The starting design is a nanobody set against the strands and a neighbouring loop of a DUF4864 domain-containing protein from Rhodobacterales. Nothing here was measured: all structures and binding effects are computational predictions.

Target: MLSLTAVLSGSATLSAVMAMAQEDRGAAIRSVIDRQLEAFRAGDLPRAYGFVSRRIRGQLHSPQLFAQLMLTGFPMVWDPKRVTFLPLRQDGGATRQRVLIRDAGGQTHVLEYDMADAGGTWQIDGVRTLPAVGLGLHRAARAE

Starting nanobody: EVQLVESGGGLVQAGGSLRLSCVASGITISDDAMAWYRQPPGNERDWVATIDGRIKVYADSVKGRFTVSRDNAKNTLYLQMNSLEPEDTATYYCWDEARDIWGQGTLVTVSS

Modelled complex:
């Protein structure tokens, strides 16, 4: 008698591959954001800047300006007491990651990261607080 | 001794309302990020809503219909579900993110 395991293995393999690919993408995106937050916490500004997309780096031209904008607009990323990742979102062609960050004063902020896949490497292509105050220069040409 | 217990599930017609409760014992949940998840029959567990301090965030599918809240005096998390749809049929779980503990779930069935 042919094993039912062989039949279920075929269907389970396809579903498992699709689920693993989605989880691998989610894990990769969370890792990029986590590592940038660790870089901010360590005061390693060149490393934190390195996670930003080439598009944003080309518009800023300066790790110093980047650090100024992040300190001014996103002070909560410098000493996060709690980081909670919400489910990854796909909005049209945009990949977005919402993150709750509890700051040193106990207040929780909602940040939304735009994520770009640059040849298999995920990069941060923008960030905003919700309600929106953002850094994502192709969408918001506002002074910080 | 530490547990989260959901209640308030049941059978309801489409368009109806239910209020779910999640009572915590053995821990105080007032400072925690707390969430509701749901598992539709035969599907994976889906995020529904998260509350952290005054911040409340919702899955797009429930925004405007569901409201998460917390009563710190009763150590209880709530989910008010309005305008229920058959697609809301699931087992609903509460989750304490800091401690990675889940309740046992409460079944909500929405009939058309």
């Amino acid at each position: 008698m042919l094993s039912l395991t062989a039949v279920l293995s075929g269907s389970a393999t396809l579903s498992a591959v699709m689920a693993m690919a989605q989880e691998d993408r989610g894990a990769a995106i969370r890792s990029v954001i986590d590592r940038q937050l660790e870089a901010f916490r360590a005061g390693d500004l060149p490393r934190a800047y390195g996670f930003v997309s080439r598009r944003i780096r080309g518009q800023l031209h300066s790790p110093q300006l980047f650090a100024q904008l992040m300190l001014t607009g996103f002070p909560m990323v410098w000493d996060p007491k709690r980081v909670t990742f919400l489910p990854l979102r796909q909005d049209g062609g945009a990949t977005r990651q919402r993150v709750l960050i509890r700051d040193a004063g106990g207040q929780t902020h909602v940040l939304e990261y735009d994520m770009a896949d640059a040849g298999g490497t995920w990069q941060i292509d923008g960030v905003r607080t919700l309600p929106a105050v953002g850094l994502g220069l192709h969408r918001a040409a506002r002074a910080e | 001794e530490v547990q989260l217990v959901e209640s308030g599930g049941g059978l309801v017609q489409a368009g109806g309302s239910l209020r779910l409760s999640c009572v915590a014992s053995g821990i105080t949940i007032s400072d925690d990020a707390m969430a509701w998840y749901r598992q539709p029959p035969g599907n994976e567990r889906d995020w529904v809503a998260t509350i952290d301090g005054r911040i409340k965030v919702y899955a797009d599918s429930v925004k405007g219909r569901f409201t998460v809240s917390r009563d710190n005096a009763k150590n209880t998390l709530y989910l008010q579900m309005n305008s229920l749809e058959p697609e809301d049929t699931a087992t609903y779980y509460c989750w304490d993110e800091a401690r990675d503990i889940w309740g046992q779930g409460t079944l909500v069935t929405v009939s058309s």

Residues are numbered sequentially along each chain, not by an antibody scheme. The binder's Asp52 (CDR2) forms a salt bridge with target Arg102 and a hydrogen bond with Thr108, while its Asp31 backbone also bonds to Arg102. Binder Trp47, Ile55 and Val57 cover the target's Leu86, Pro87, Thr108 and Val110, and Glu97 (CDR3) rests on target Thr84. In the framework, Asp60 pairs with target Arg89, and Lys63 lies near the like-charged target Arg98. This design is the first baseline.

## Mutant 1: D32N

D32N, in CDR1, is inferior by the score. Binder Asp32 only grazes target Arg102, yet with asparagine the model finds no reliable placement. The negative charge may help at a distance, though the direct contact explains little.

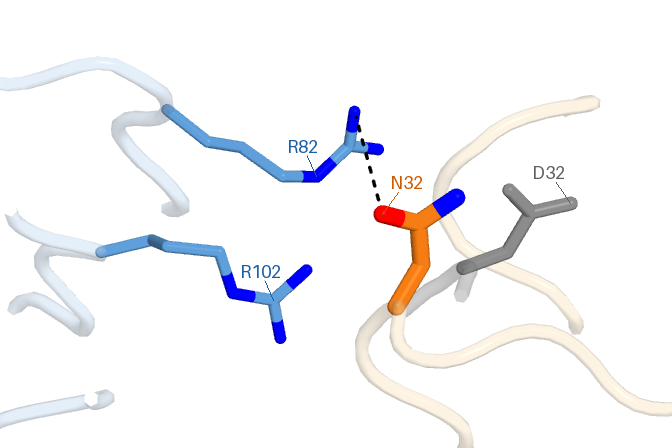
D32N near target Arg82 and Arg102, with the old side chain gray, the new one orange and target residues blue. The close-ups each come from a single predicted structure, whose polar contacts are dashed; the text follows the consensus of the predictions, so the two can differ.

## Mutant 2: D32Q and E97L

With D32Q and E97L, the nanobody is less likely to bind, by the model. Binder Asp32 and Glu97 sit by target Arg102 and Thr84 in the baseline, while the mutant's position is uncertain. Removing two acids beside an arginine-rich surface is a plausible cause.

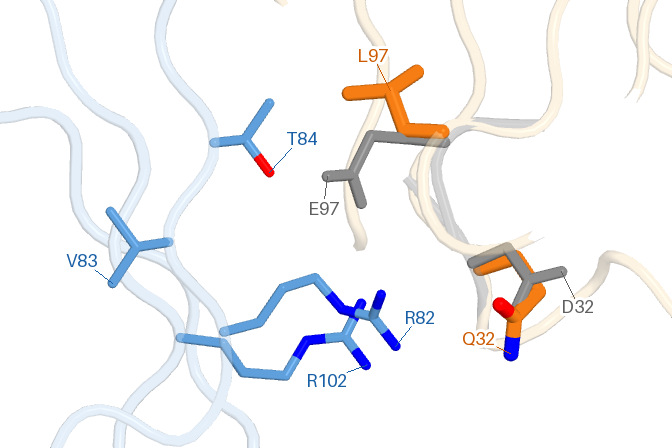
D32Q and E97L laid onto the earlier pose, with target Arg82, Thr84 and Arg102.

## Mutant 3: A98D

A98D, in CDR3, is far superior by the score and becomes the baseline. Binder Ala98 hardly reaches target Arg82, whereas aspartate forms salt bridges with both Arg82 and Arg102. Placing an acid between two positive groups probably drives the gain.

Elsewhere, binder Val57 meets target Val110, Glu97 leans on Arg82, and the Tyr58 backbone bonds to target Arg98. Binder Lys63 no longer crowds that arginine, although Ile55 loses target Thr108.

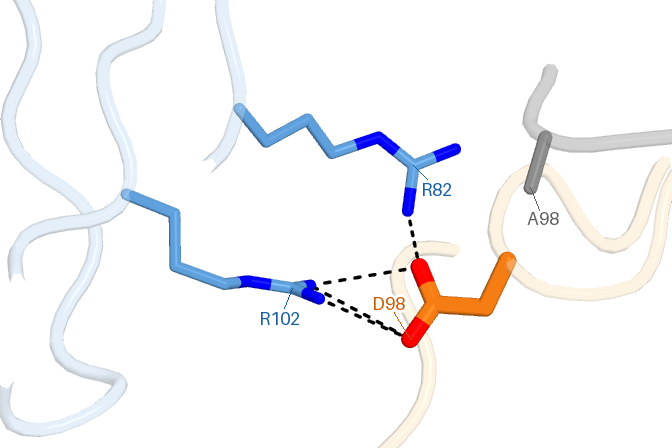
A98D with target Arg82 and Arg102.

## Mutant 4: I55Q and Y58L

The CDR2 changes I55Q and Y58L make binding far less likely, by the model, and no dependable pose emerges. Glutamine is a polar substitute for binder Ile55, which lies against the nonpolar target Val110. Binder Tyr58 bonds to target Arg98 through its backbone, which leucine also has, so any cost there may be indirect.

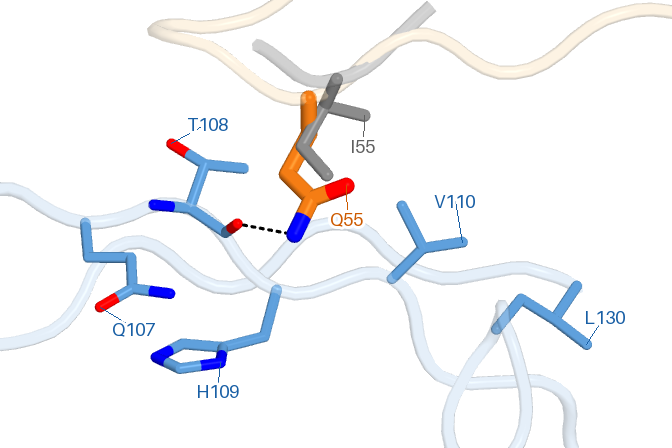
I55Q with target Thr108, His109 and Val110.

## Mutant 5: I55P and E97D

The score rates I55P with E97D inferior. Binder Pro55 keeps target Val110 and adds Thr108. The shorter Asp97, however, only skims target Thr84, giving up glutamate's hydrogen bond there and its salt bridge with Arg82.

The pose also shifts. The binder's Asp31 backbone bonds to target Arg82 and Arg102, and Thr50 meets Leu86, but the Asp98 bridge to Arg102 and the Tyr58 backbone bond disappear. Either change could be responsible.

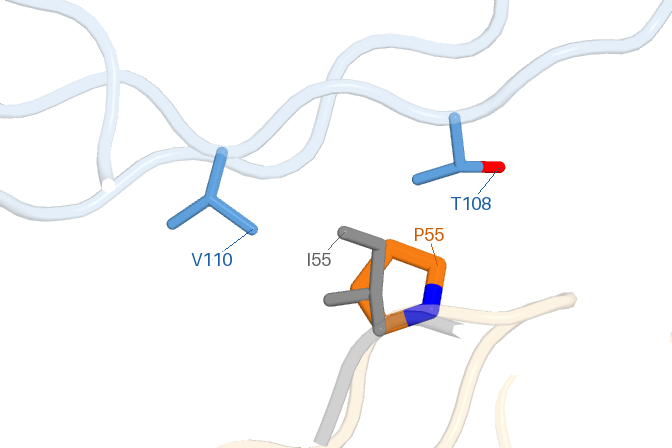
I55P with target Thr108 and Val110.

## Mutant 6: I55T and Y58K

I55T plus Y58K is far inferior by the score, and the model cannot place the mutant with confidence. Threonine offers target Val110 less nonpolar surface than isoleucine, while binder Lys58 would bring positive charge near target Arg98. Both are plausible costs, but neither is isolated.

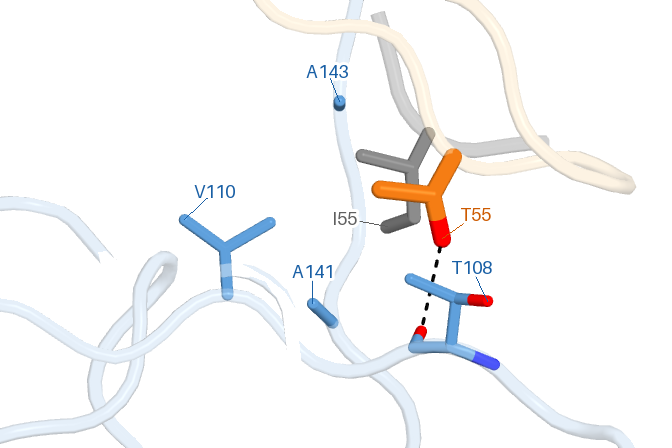
I55T with target Thr108 and Val110.

## Mutant 7: D52Q and D98W

By the model, a nanobody carrying D52Q and D98W is much less likely to bind. Its placement becomes uncertain. In the baseline, binder Asp52 and Asp98 both pair with target Arg102, and also hold Thr108 and Arg82 respectively. Neither replacement can form a salt bridge, and tryptophan may be too bulky.

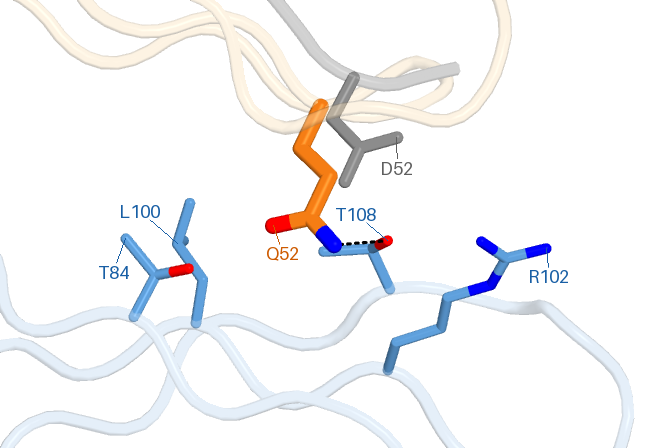
D52Q with target Leu100, Arg102 and Thr108.

## Mutant 8: E97A and D98E

Combining E97A and D98E gives a far inferior score, with no trustworthy pose. Alanine cannot reproduce binder Glu97's bonds to target Arg82 and Thr84. Glu98 keeps aspartate's charge but lengthens its reach toward Arg82 and Arg102. The pair does not reveal which change matters more.

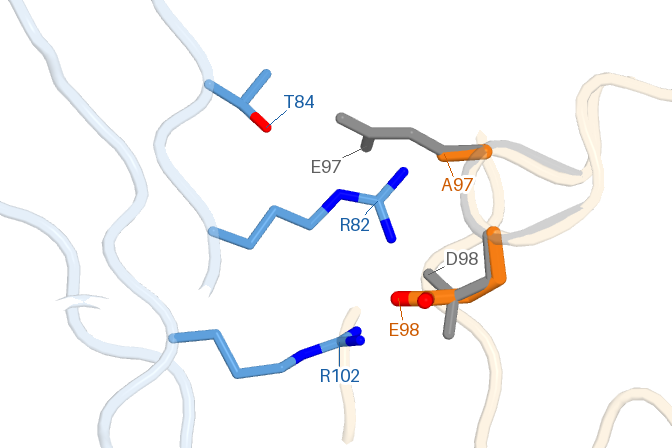
E97A and D98E laid onto the earlier pose, with target Arg82, Thr84 and Arg102.

## Mutant 9: A33V and M34L

A33V and M34L, both in CDR1, make binding more likely, by the model, and both enter the baseline. Binder Ala33 only brushes target Arg102, while the larger valine presses against Arg82. Position 34 makes no lasting target contact with either residue, so any contribution is presumably indirect.

Binder Asp31 gains a backbone bond to target Arg82 and a salt bridge with Arg102, and Thr50 reaches Leu86. In exchange, binder Ile55 and Val57 leave target Val110, and the Tyr58 backbone bond goes.

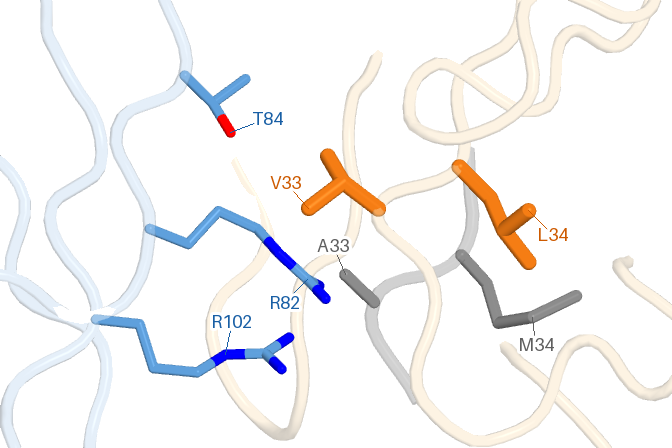
A33V and M34L with target Arg82, Thr84 and Arg102.

## Mutant 10: R54N and E97I

R54N with E97I scores about level with the baseline, which stays. Binder position 54, in CDR2, remains clear of the target. Glu97 now scarcely touches target Thr84, so isoleucine, which rests against it, may have little to lose in this pose.

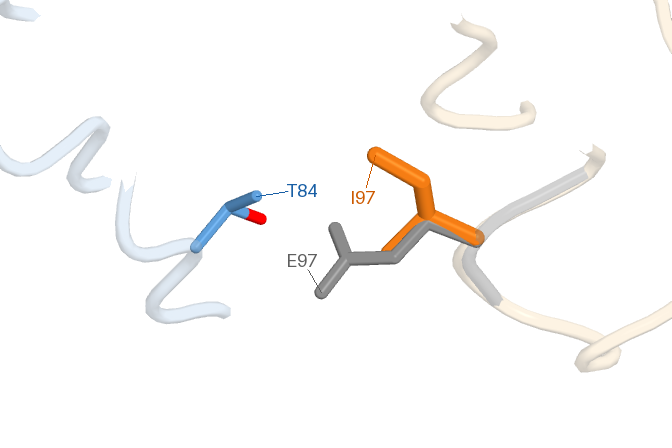
E97I beside target Thr84, with the old binder laid onto the new pose.

## Mutant 11: R54N and R99H

The model finds R54N with R99H less likely to bind. Neither binder arginine has a persistent target contact, nor does His99, and Asn54 merely grazes target Val133. The contacts do not explain this result.

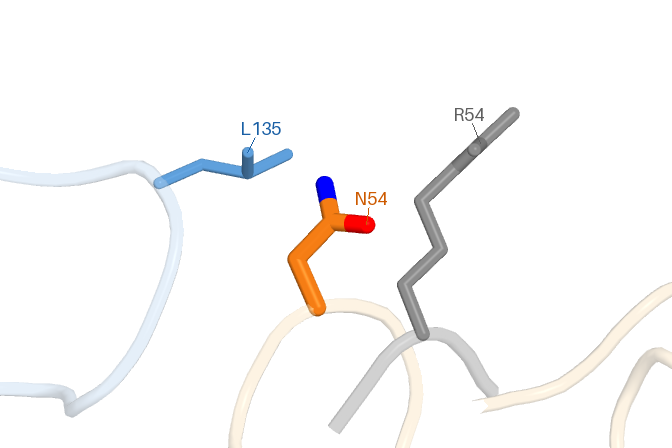
R54N with target Leu135.

## Mutant 12: V33Q and D98E

V33Q together with D98E is superior by the score, and both are carried forward. Binder Gln33 trades valine's contact with target Arg82 for packing and a hydrogen bond at Thr84. Asp98 bridges only to Arg82 in the outgoing baseline; the longer Glu98 lies along that arginine and pairs with Arg102.

The binder's Val110 contacts and Tyr58 backbone bond to the target return, while the Asp31 and Thr50 gains of mutant 9 lapse. Neither change earns sole credit, but Glu98 is evidently acceptable in a different setting from mutant 8.

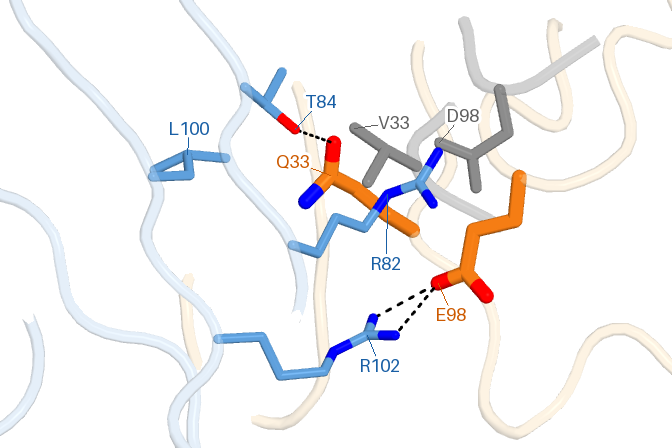
V33Q and D98E with target Arg82, Thr84 and Arg102.

## Mutant 13: E97R and E98D

E97R and E98D leave the score essentially unchanged, so the baseline stands. Binder Glu97 bonds to target Arg82 through the backbone. Arg97 brings like charge near Arg82, but also packs against it and hydrogen-bonds to target Thr84 and the Val83 backbone. Binder Asp98 bridges to Arg82 instead of Arg102. Gains and costs may cancel.

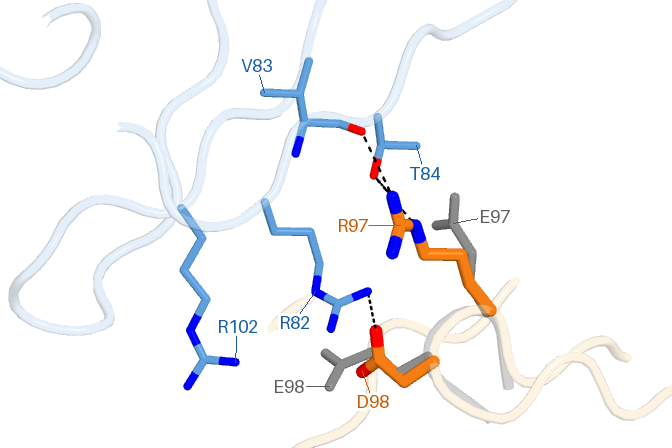
E97R and E98D with target Arg82, Val83, Thr84 and Arg102.

## Mutant 14: E98A

On its own, E98A lowers the modelled likelihood of binding. Alanine loses binder Glu98's packing on target Arg82 and its salt bridge with Arg102. Binder Asp52 and Glu97 now pair with Arg82, the latter losing its backbone bond, and the Asp31 backbone reaches Arg102. These apparently fail to compensate, supporting the value of an acid at binder position 98.

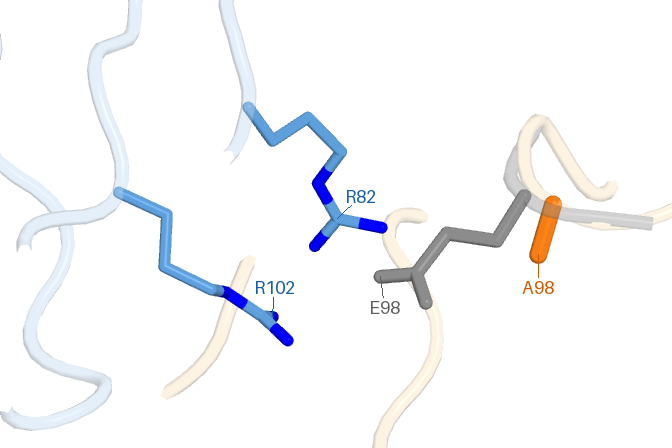
E98A with target Arg82 and Arg102.

## Mutant 15: E97I

The single change E97I is inferior by the score. Binder Glu97's backbone bond to target Arg82 gives way to a faint contact. Isoleucine is tolerated in mutant 10, alongside R54N, so its cost probably depends on the pose and neighbouring residues.

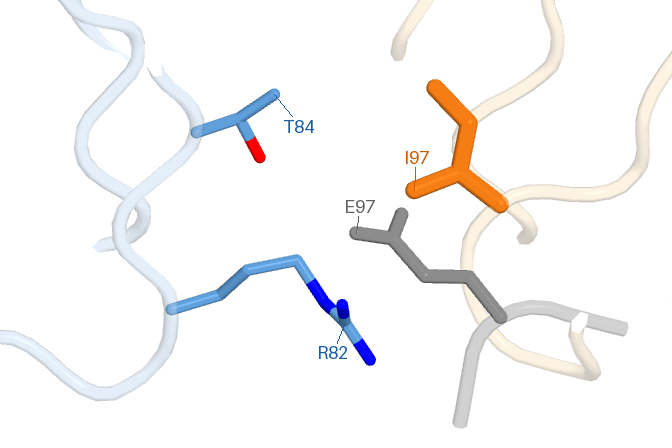
E97I with target Arg82 and Thr84.

## What the target asks of a binder

The best design is mutant 12, which differs from the start by A33Q, M34L and A98E. It is far superior by the score, and its predicted interface is confident.

Final nanobody: EVQLVESGGGLVQAGGSLRLSCVASGITISDDQLAWYRQPPGNERDWVATIDGRIKVYADSVKGRFTVSRDNAKNTLYLQMNSLEPEDTATYYCWDEERDIWGQGTLVTVSS

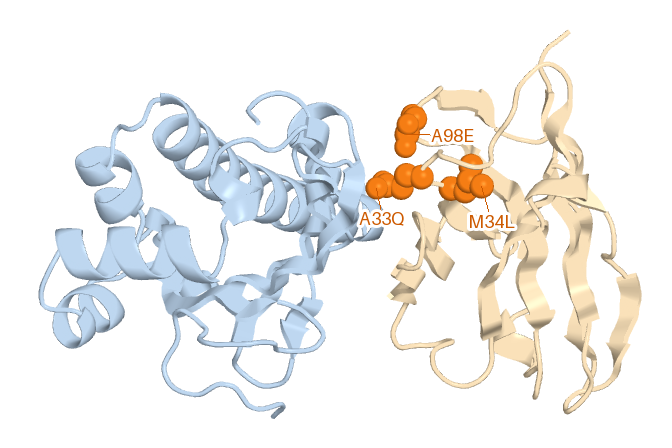
The final complex, with the target pale blue, the binder pale orange and side chains that differ from the start as orange spheres.

The predictions favor acids facing target Arg82 and Arg102. The clearest case is binder position 98, where aspartate and glutamate each outscore alanine. Binder Asp52 also holds Arg102 and Thr108, and Asp60 pairs with Arg89, though neither is tested alone.

Around those charges, the favored design has a hydrogen-bonding Gln33 at target Thr84, and nonpolar Trp47, Ile55 and Val57 over the target's Leu86, Pro87, Thr108 and Val110. Binder Tyr58 and Glu97 add backbone bonds to target Arg98 and Arg82. Position 97 appears to suit a long polar side chain, since arginine also holds level when paired with Asp98.

The predictions argue against neutralizing binder Asp32, removing the acid at 98, or placing isoleucine at 97 in the final design. Polar residues at 55 combined with replacement of Tyr58 also fare badly, although their separate costs are unknown.